Q: What is the target, and where does the binder meet it?

A: It is a carrier domain-containing protein from Streptosporangium. The site spans helices, a loop and a strand near the C-terminus, mixing charged and hydrophobic side chains.

Q: The binder is an antibody Fv, and these are the starting sequences.

Target: MTEPLAIGIAGMISTACEGRLTPEEILGSDISLSALGVTSLAVLRLIDAVEERFDVLLDLGGSAAYLDSFPLLVGHVDATLASRVVVVEIARSR

Binder: VH: QVQLQQSGAEVMKPGASVKISCKGTGYDFDEGSIEWVKQRPGHGLERIGEIDMEFDYTNYNEKFRGKATFTADKSSKTAYMQLSSLTSEDSAVYYCARYVSGDEPQSYWGQGTSVTVSS VL: DVLMTQTPLSLPVSLGDQASISCRSSQSLVRSNGTNALEWYLQKPGQSPKLLIYKASNRASGVPDRFSGSGSGTDFTLKISRVEAEDLGVYYCFQRIQLPNTFGGGTKLEIK

Modelled complex:
């Protein structure tokens, strides 16, 4: 469930940073996104990507601290989607 | 060049089920989603929902919950929609579509599959 | 759910006329970055729908410049400056601000 979402969001962050961070560096890190070098501009690009990909509006009016933490960001997107989607298993190549 | 090829027209009896296929070529099928759209004569376009092969989820307009079921097979690059317990209200043309979000979104549609439910 | 209301339902024109189609949403379609999640599609007779306009005002690739979209928030307009025979068909607005994504009821552009 969360593994495809986490991998996908790491890819969106990498794209928002213009490739300065790889998805693998993001998935493997325990420090904040700002400590990894994710800029304010990259965060805005990430918000755009998430809202356009999933047809959601992220909550920016309250605490936005979750935007600086990869696991909290994934969890927030997951929780937002859970009200609107059903996670399924899709057949894959053997 | 992205192409979505749908299965052929179906003539069905009330109460039966039908499964429509949508094969995607010319792009990475595992990246993105397939949307499904219904068009009854005189009723315009109605989005049923989507299956997302990248993030492994579905969403349905609540109107179609229990009526439509989406599946996909990534190895054959094919998405499916099953319609159950068919009635005359299910007689329509059904489209699959791929939408690519971003700065310059793109939309690709299958040719449509006609389903006719008659006694 | 976001209700999308198109007017008129039918728009008879002569070739060369200007045409104007309205779409109103029951909720704002503005995303956090200020763009509008509003699209226009044309379905010509016997064909699949095709994207004409995205983000309220941007023409999709290959769409002639006689098509223009405008509006923001809840009120949107599609204009065709000089209608050609190939423009005939049914026009739909479509919102992508929230699930379920919804179409307007359609506007049939037809010869007077």
């Amino acid at each position: 469930m969360t593994e495809p979402l986490a991998i996908g969001i790491a890819g969106m962050i990498s794209t928002a940073c213009e490739g300065r961070l790889t998805p693998e560096e993001i998935l493997g890190s325990d420090i904040s996104l700002s400590a990894l070098g994710v800029t304010s501009l990259a965060v805005l690009r990430l918000i755009d990507a998430v809202e356009e990909r999933f047809d959601v509006l992220l909550d920016l009016g309250g605490s936005a601290a979750y935007l600086d933490s990869f696991p909290l960001l994934v969890g927030h997107v997951d929780a937002t989607l859970a009200s609107r989607v059903v996670v399924v298993e899709i057949a894959r190549s053997r | 060049q992205v192409q979505l090829q749908q299965s052929g027209a179906e003539v069905m009896k009330p109460g039966a089920s039908v499964k429509i296929s949508c094969k995607g070529t010319g792009y990475d099928f595992d990246e993105g989603s397939i949307e499904w759209v219904k068009q009854r004569p005189g009723h315009g376009l109605e989005r049923i929902g989507e299956i997302d092969m990248e993030f492994d989820y579905t969403n349905y307009n609540e109107k179609f919950r229990g009526k439509a079921t989406f599946t996909a097979d990534k190895s054959s690059k094919t998405a499916y929609m099953q319609l159950s317990s068919l009635t005359s209200e299910d007689s329509a043309v059904y489209y699959c579509a791929r939408y690519v979000s971003g700065d310059e979104p793109q939309s690709y549609w299958g040719q449509g599959t006609s389903v006719t439910v008659s006694s | 759910d976001v209700l999308m209301t198109q007017t008129p339902l039918s728009l008879p024109v002569s070739l060369g006329d200007q045409a104007s189609i309205s779409c109103r949403s029951s909720q704002s379609l503005v995303r956090s970055n200020g763009t509008n999640a509003l699209e226009w599609y044309l379905q010509k007779p016997g064909q699949s729908p095709k994207l004409l306009i995205y983000k309220a005002s941007n023409r999709a690739s290959g769409v002639p410049d006689r098509f223009s979209g405008s509006g923001s928030g809840t009120d949107f307009t599609l204009k065709i400056s000089r209608v050609e025979a190939e423009d005939l068909g049914v026009y739909y607005c479509f919102q992508r601000i929230q699930l379920p994504n919804t179409f307007g009821g359609g506007t049939k552009l037809e010869i007077k």

How should I read the results?

A: All structures and effects on binding come from a prediction model, not from laboratory measurement. Binder residues are marked HC (heavy chain) or LC (light chain) and numbered sequentially along each chain; unmarked residues are the target's. Each design is compared with the parent, the best so far.

Q: What do HC p.Tyr57Arg, p.Ser101Ile and p.Gly102Ala do?

A: They are predicted to strengthen binding, and this design becomes the parent. In CDR-H2, HC Tyr57 lay against Phe54 and Val85; arginine instead forms a salt bridge with Asp78. In CDR-H3, the larger HC Ile101 touches Arg53 as well as Glu52, while HC Ala102 loses glycine's backbone hydrogen bond to Glu52. The pose also shifts, so no single mutation can take the credit.

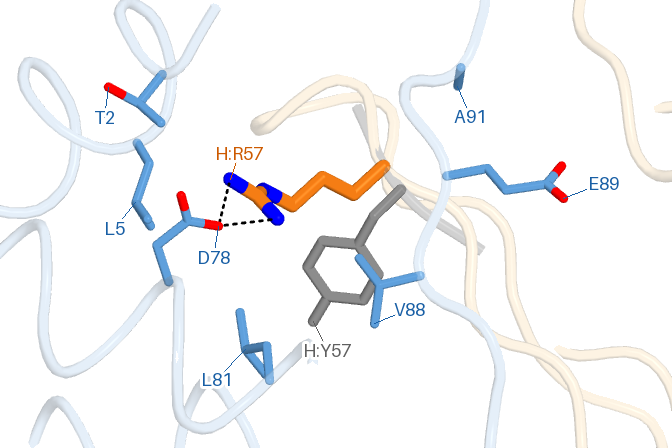
HC p.Tyr57Arg near Asp78 and Leu81, with the old side chain gray, the new one orange and target residues blue. Each close-up shows one of several predicted models, with close polar atoms joined by dashes; a bond that most other predictions lack is treated as absent in the text.

Q: And HC p.Ser33Pro with p.Thr58Ser?

A: This is a predicted gain, and both mutations pass into the parent. HC position 33, in CDR-H1, only grazes Arg53 before and after. HC Thr58 brushed Val87 and Val88, whereas serine makes a backbone hydrogen bond with Val88. Better pairing with the target's strand may explain the gain, though the proline could contribute.

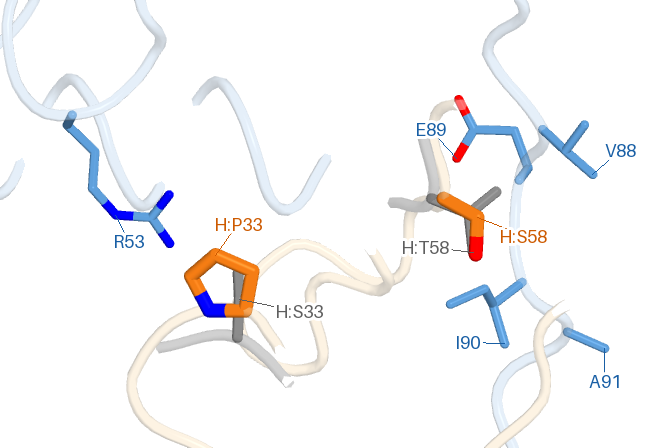
HC p.Thr58Ser and p.Ser33Pro with Arg53, Val88 and Ile90.

Q: What about LC p.Arg31Ser and p.Ser32Val?

A: They are predicted to weaken binding greatly, leaving no reliable pose. In the parent's CDR-L1, LC Arg31 forms a salt bridge with Glu52 and LC Ser32 hydrogen-bonds to Glu51. Losing both a positive charge and that hydroxyl probably suits this acidic helix poorly.

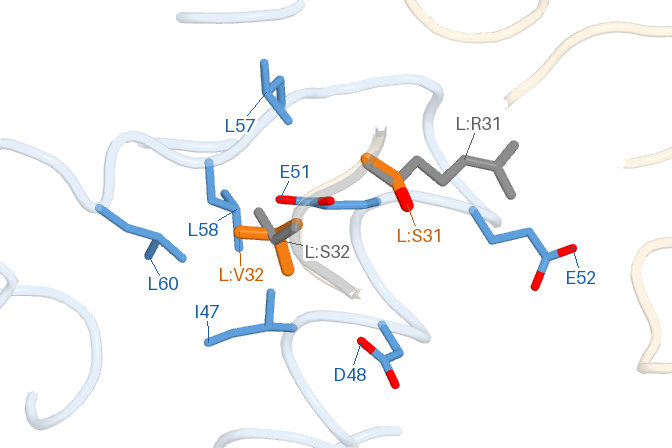
LC p.Arg31Ser and p.Ser32Val, laid onto the parent's pose, near Glu51 and Glu52.

Q: How does HC p.Ser58Phe fare with LC p.Asn33Tyr and p.Gln98Arg?

A: It comes out far behind in the prediction. HC Phe58 rests against Ile90 but loses the bond to Val88, and the neighboring backbone bonds to Ile90 and Val86 go too. LC Tyr33 adds Leu44 to its Asp48 contact, while LC Arg98, in CDR-L3, gives up glutamine's hydrogen bond to Arg84. The added contacts apparently cannot replace the lost bonds.

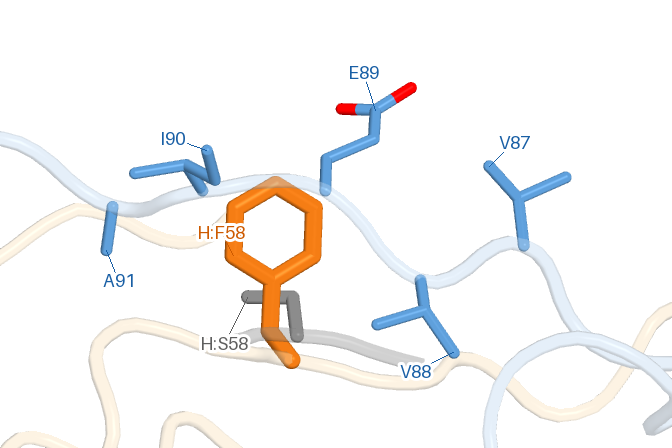
HC p.Ser58Phe beside Val88 and Ile90.

Q: What happens with HC p.Met53Asn and p.Ile101Lys?

A: Predicted binding is about unchanged, so the parent stays. HC position 53 has no lasting target contact either way. Where isoleucine lay against Glu52 and Arg53, HC Lys101 hydrogen-bonds to their backbones and forms a salt bridge with Asp55. The cost of taking lysine out of water may offset these bonds.

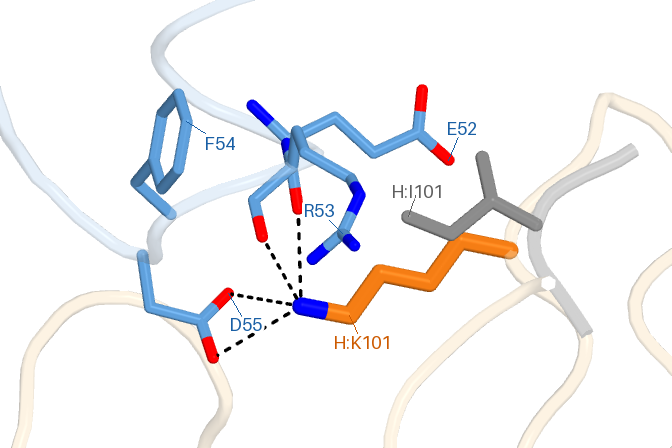
HC p.Ile101Lys with Glu52, Arg53 and Asp55.

Q: And HC p.Asp52Asn with LC p.Ser32Asp?

A: That pair is computed to be strongly unfavorable, and its placement is uncertain. Asparagine removes the charge with which HC Asp52 paired with Arg53. Aspartate puts a negative charge where LC Ser32 bonded to Glu51, inviting repulsion. Either could be responsible.

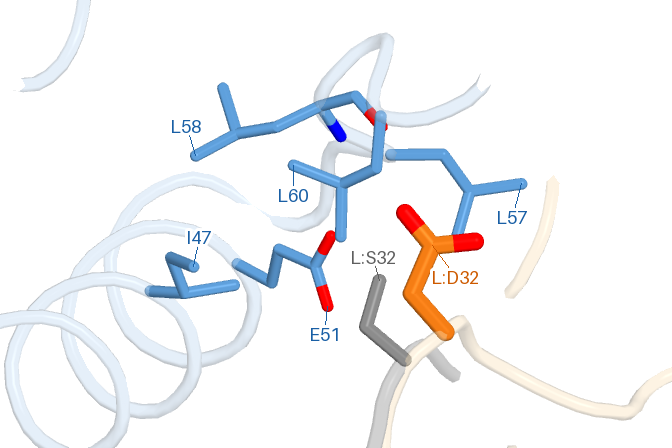
LC p.Ser32Asp near Glu51 and Leu57.

Q: What of HC p.Gly32Tyr with LC p.Arg31Tyr and p.Leu99Arg?

A: A large predicted loss follows, with no dependable pose. LC Tyr31 cannot keep the salt bridge to Glu52, and LC Arg99 brings charge where leucine lay against Asp55 and Val85. HC Tyr32 adds bulk where glycine just brushed Arg53.

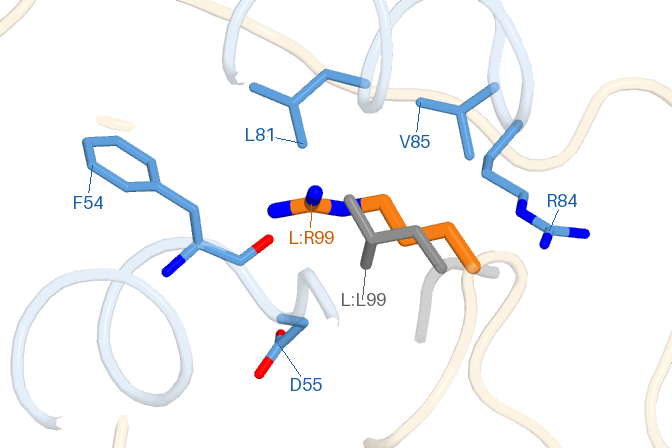
LC p.Leu99Arg, laid onto the parent's pose, near Asp55, Arg84 and Val85.

Q: How do HC p.Pro33Met and p.Glu54Arg compare?

A: They fall far behind in the prediction, which cannot place the binder with confidence. HC Glu54 formed a salt bridge with Arg53, so arginine probably turns attraction into repulsion. Methionine's part, replacing a proline that hardly met Arg53, is unclear.

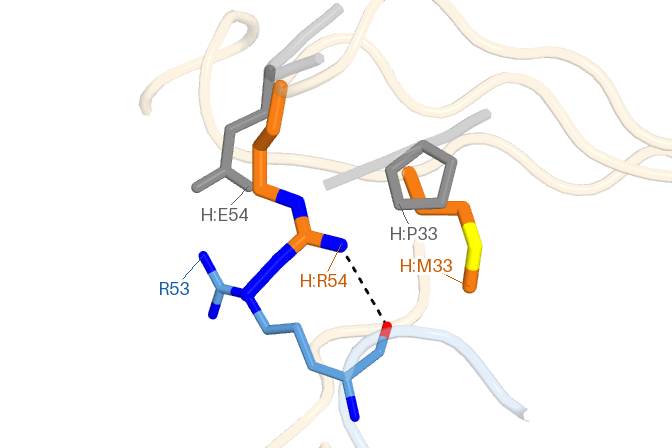
HC p.Glu54Arg and p.Pro33Met around Arg53.

Q: What about HC p.Asp52Glu with LC p.Val30Ala and p.Lys55Arg?

A: Binding is predicted to weaken sharply, and no trustworthy pose emerges. HC Glu52 keeps the charge, but its extra length may misplace it against Arg53. LC Val30 and LC Lys55 only skimmed Leu57 and Glu52, respectively. The contacts do not explain so large an effect.

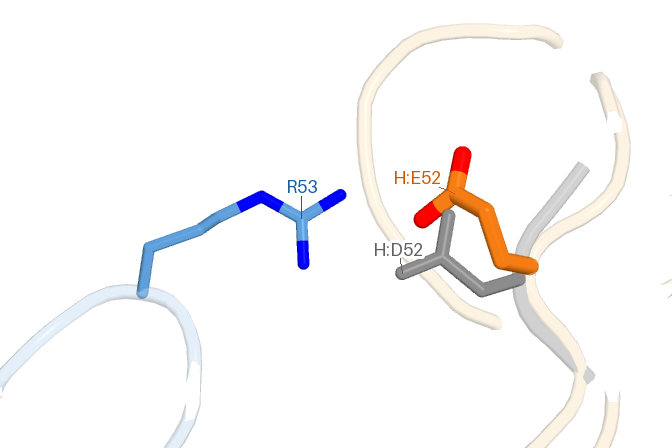
HC p.Asp52Glu, laid onto the parent's pose, beside Arg53.

Q: And HC p.Asp52Tyr with LC p.Gln98Arg and p.Leu99Lys?

A: This is a predicted loss. HC Tyr52 trades the Arg53 salt bridge for contact and a hydrogen bond with Phe54. LC Arg98 loses the Arg84 bond, and LC Lys99 moves from Asp55 and Val85 to Phe54, Val56, Leu81 and Ser83. The pose shifts and the backbone bonds to Val88 and Ile90 break, which may outweigh the new contacts.

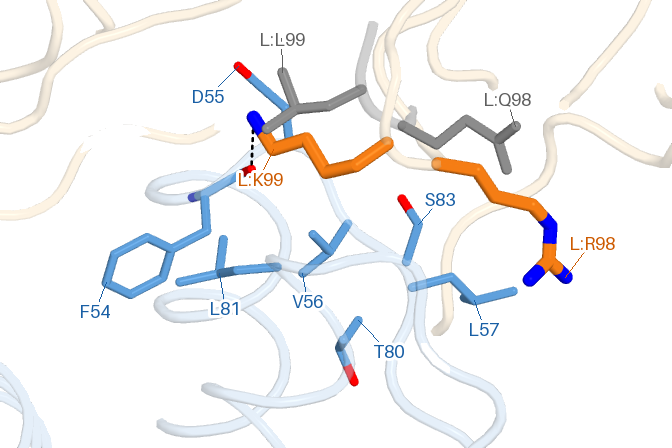
LC p.Leu99Lys and p.Gln98Arg near Phe54, Asp55 and Leu81.

Q: What do HC p.Asp52Phe and LC p.Gln98Gly give?

A: They are computed to be highly unfavorable. HC Phe52 meets Phe54 but cannot form the Arg53 salt bridge, and LC Gly98 has no side chain to bond with Arg84. The binder moves and loses its backbone bonds to Val88 and Ile90, suggesting that these polar contacts help position it.

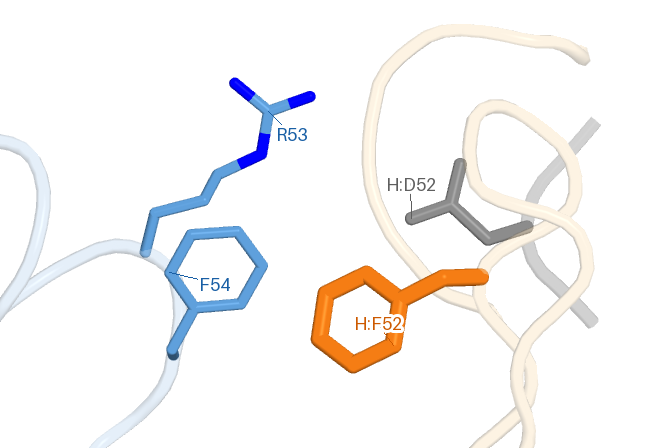
HC p.Asp52Phe with Arg53 and Phe54.

Q: How about HC p.Arg57Tyr with LC p.Ile97Leu and p.Leu99Lys?

A: The design comes out behind in the prediction. The restored HC Tyr57 lies against Leu81 and Arg84 instead of pairing with Asp78. LC Leu97 stays peripheral, and LC Lys99 keeps Asp55 but loses Val85. The pose shifts and the backbone bonds to Val86, Val88 and Ile90 disappear, a plausible cause.

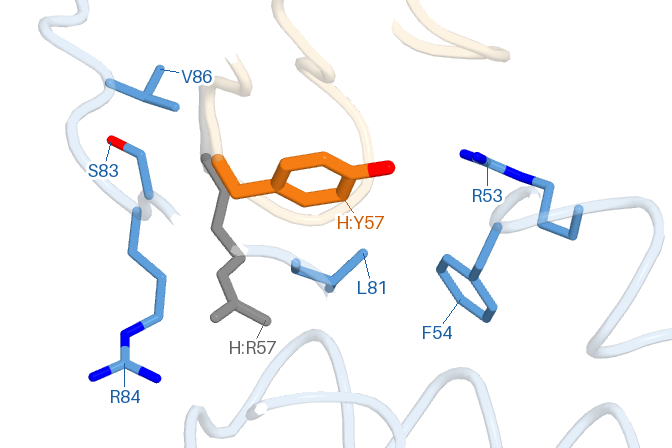
HC p.Arg57Tyr, with the parent laid onto the new pose, near Leu81 and Arg84.

Q: And HC p.Arg57Gly and p.Ser58Ala with LC p.Leu99Ile?

A: They are predicted to weaken binding. HC Gly57 loses the Asp78 salt bridge, and LC Ile99 touches Arg84 instead of Asp55 and Val85. HC Ala58 bonds to the backbone of Val86 rather than Val88, as in the starting design. The strand pairing seems to slip, and new framework bonds to Ala91 apparently do not compensate.

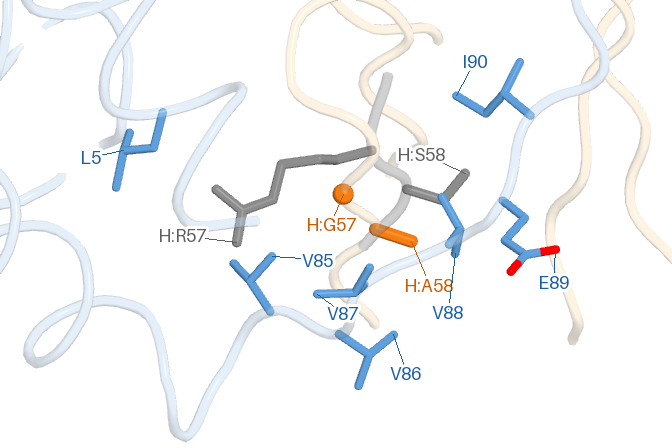
HC p.Arg57Gly and p.Ser58Ala along Val86, Val88 and Ile90.

Q: What follows from HC p.Pro33Glu and p.Met53Asp with LC p.Ile97Arg?

A: The predicted loss is large. HC Glu33 gains a salt bridge with Arg53 but sits close to the like-charged Asp55. HC Asp53 makes no stable contact, and LC Arg97 leans on Leu57, which isoleucine only grazed. Repulsion and the lost backbone bonds to Val86 and Val88 may be to blame.

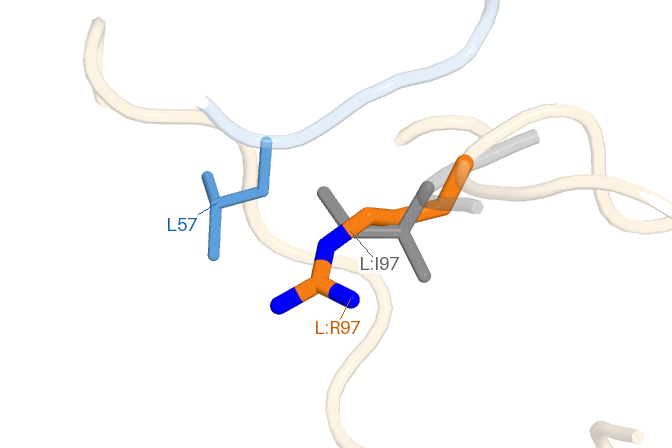
LC p.Ile97Arg beside Leu57.

Q: What about HC p.Asp56Ala and p.Asn59Ile?

A: They come out about level in the prediction, and the parent stays. HC Ala56 loses the Arg92 salt bridge but touches Pro4 and Arg92 and keeps the backbone bond to Ile90. HC Ile59 contacts Val85, as asparagine did. HC Arg57 also leaves Asp78 for Val87, so both salt bridges seem replaceable here.

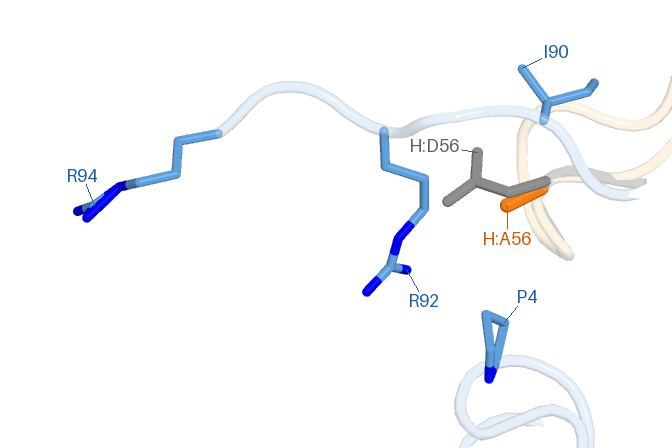
HC p.Asp56Ala near Pro4, Ile90 and Arg92.

Q: Which design is best overall?

A: The one carrying HC p.Ser33Pro, p.Tyr57Arg, p.Thr58Ser, p.Ser101Ile and p.Gly102Ala. It comes out far ahead of the start in the prediction, with a confidently modelled interface.

Its sequence: VH: QVQLQQSGAEVMKPGASVKISCKGTGYDFDEGPIEWVKQRPGHGLERIGEIDMEFDRSNYNEKFRGKATFTADKSSKTAYMQLSSLTSEDSAVYYCARYVIADEPQSYWGQGTSVTVSS VL: DVLMTQTPLSLPVSLGDQASISCRSSQSLVRSNGTNALEWYLQKPGQSPKLLIYKASNRASGVPDRFSGSGSGTDFTLKISRVEAEDLGVYYCFQRIQLPNTFGGGTKLEIK

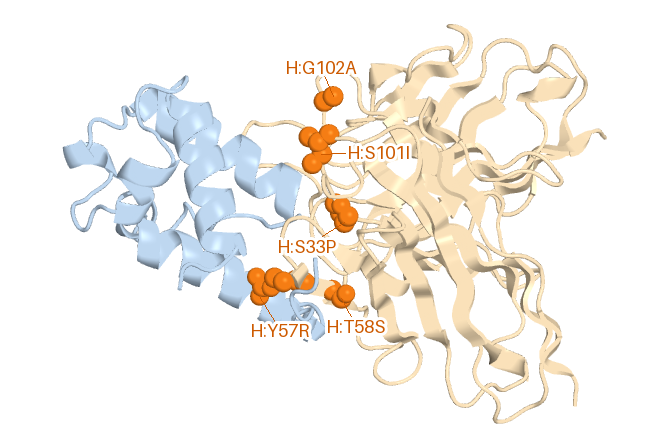
The whole final complex, target pale blue and binder pale orange, with side chains that differ from the start as orange spheres.

Q: What does this target want from a binder?

A: The predictions favor backbone pairing of HC Asp56, HC Ser58 and HC Tyr60 with Ile90, Val88 and Val86; every losing design with a defined pose breaks some of it. They favor serine at HC 58 and arginine at HC 57, while HC 56 tolerates alanine and HC 101 takes isoleucine or lysine.

Around Arg53, they favor the acids HC Asp52 and HC Glu54, with HC Phe55 against Leu5 and Phe54. The acidic helix suits positive LC Arg31 and small, polar LC Ser32. LC Gln98 supplies a hydrogen bond to Arg84, and LC Leu99 a hydrophobic partner for Val85.

The predictions disfavor replacing HC Asp52, even with glutamate, putting like charges near Glu51, Arg53 or Asp55, and placing bulk at HC 58 or positive charge at LC 98 and LC 99. Because the mutations come in groups, each of these preferences is an inference.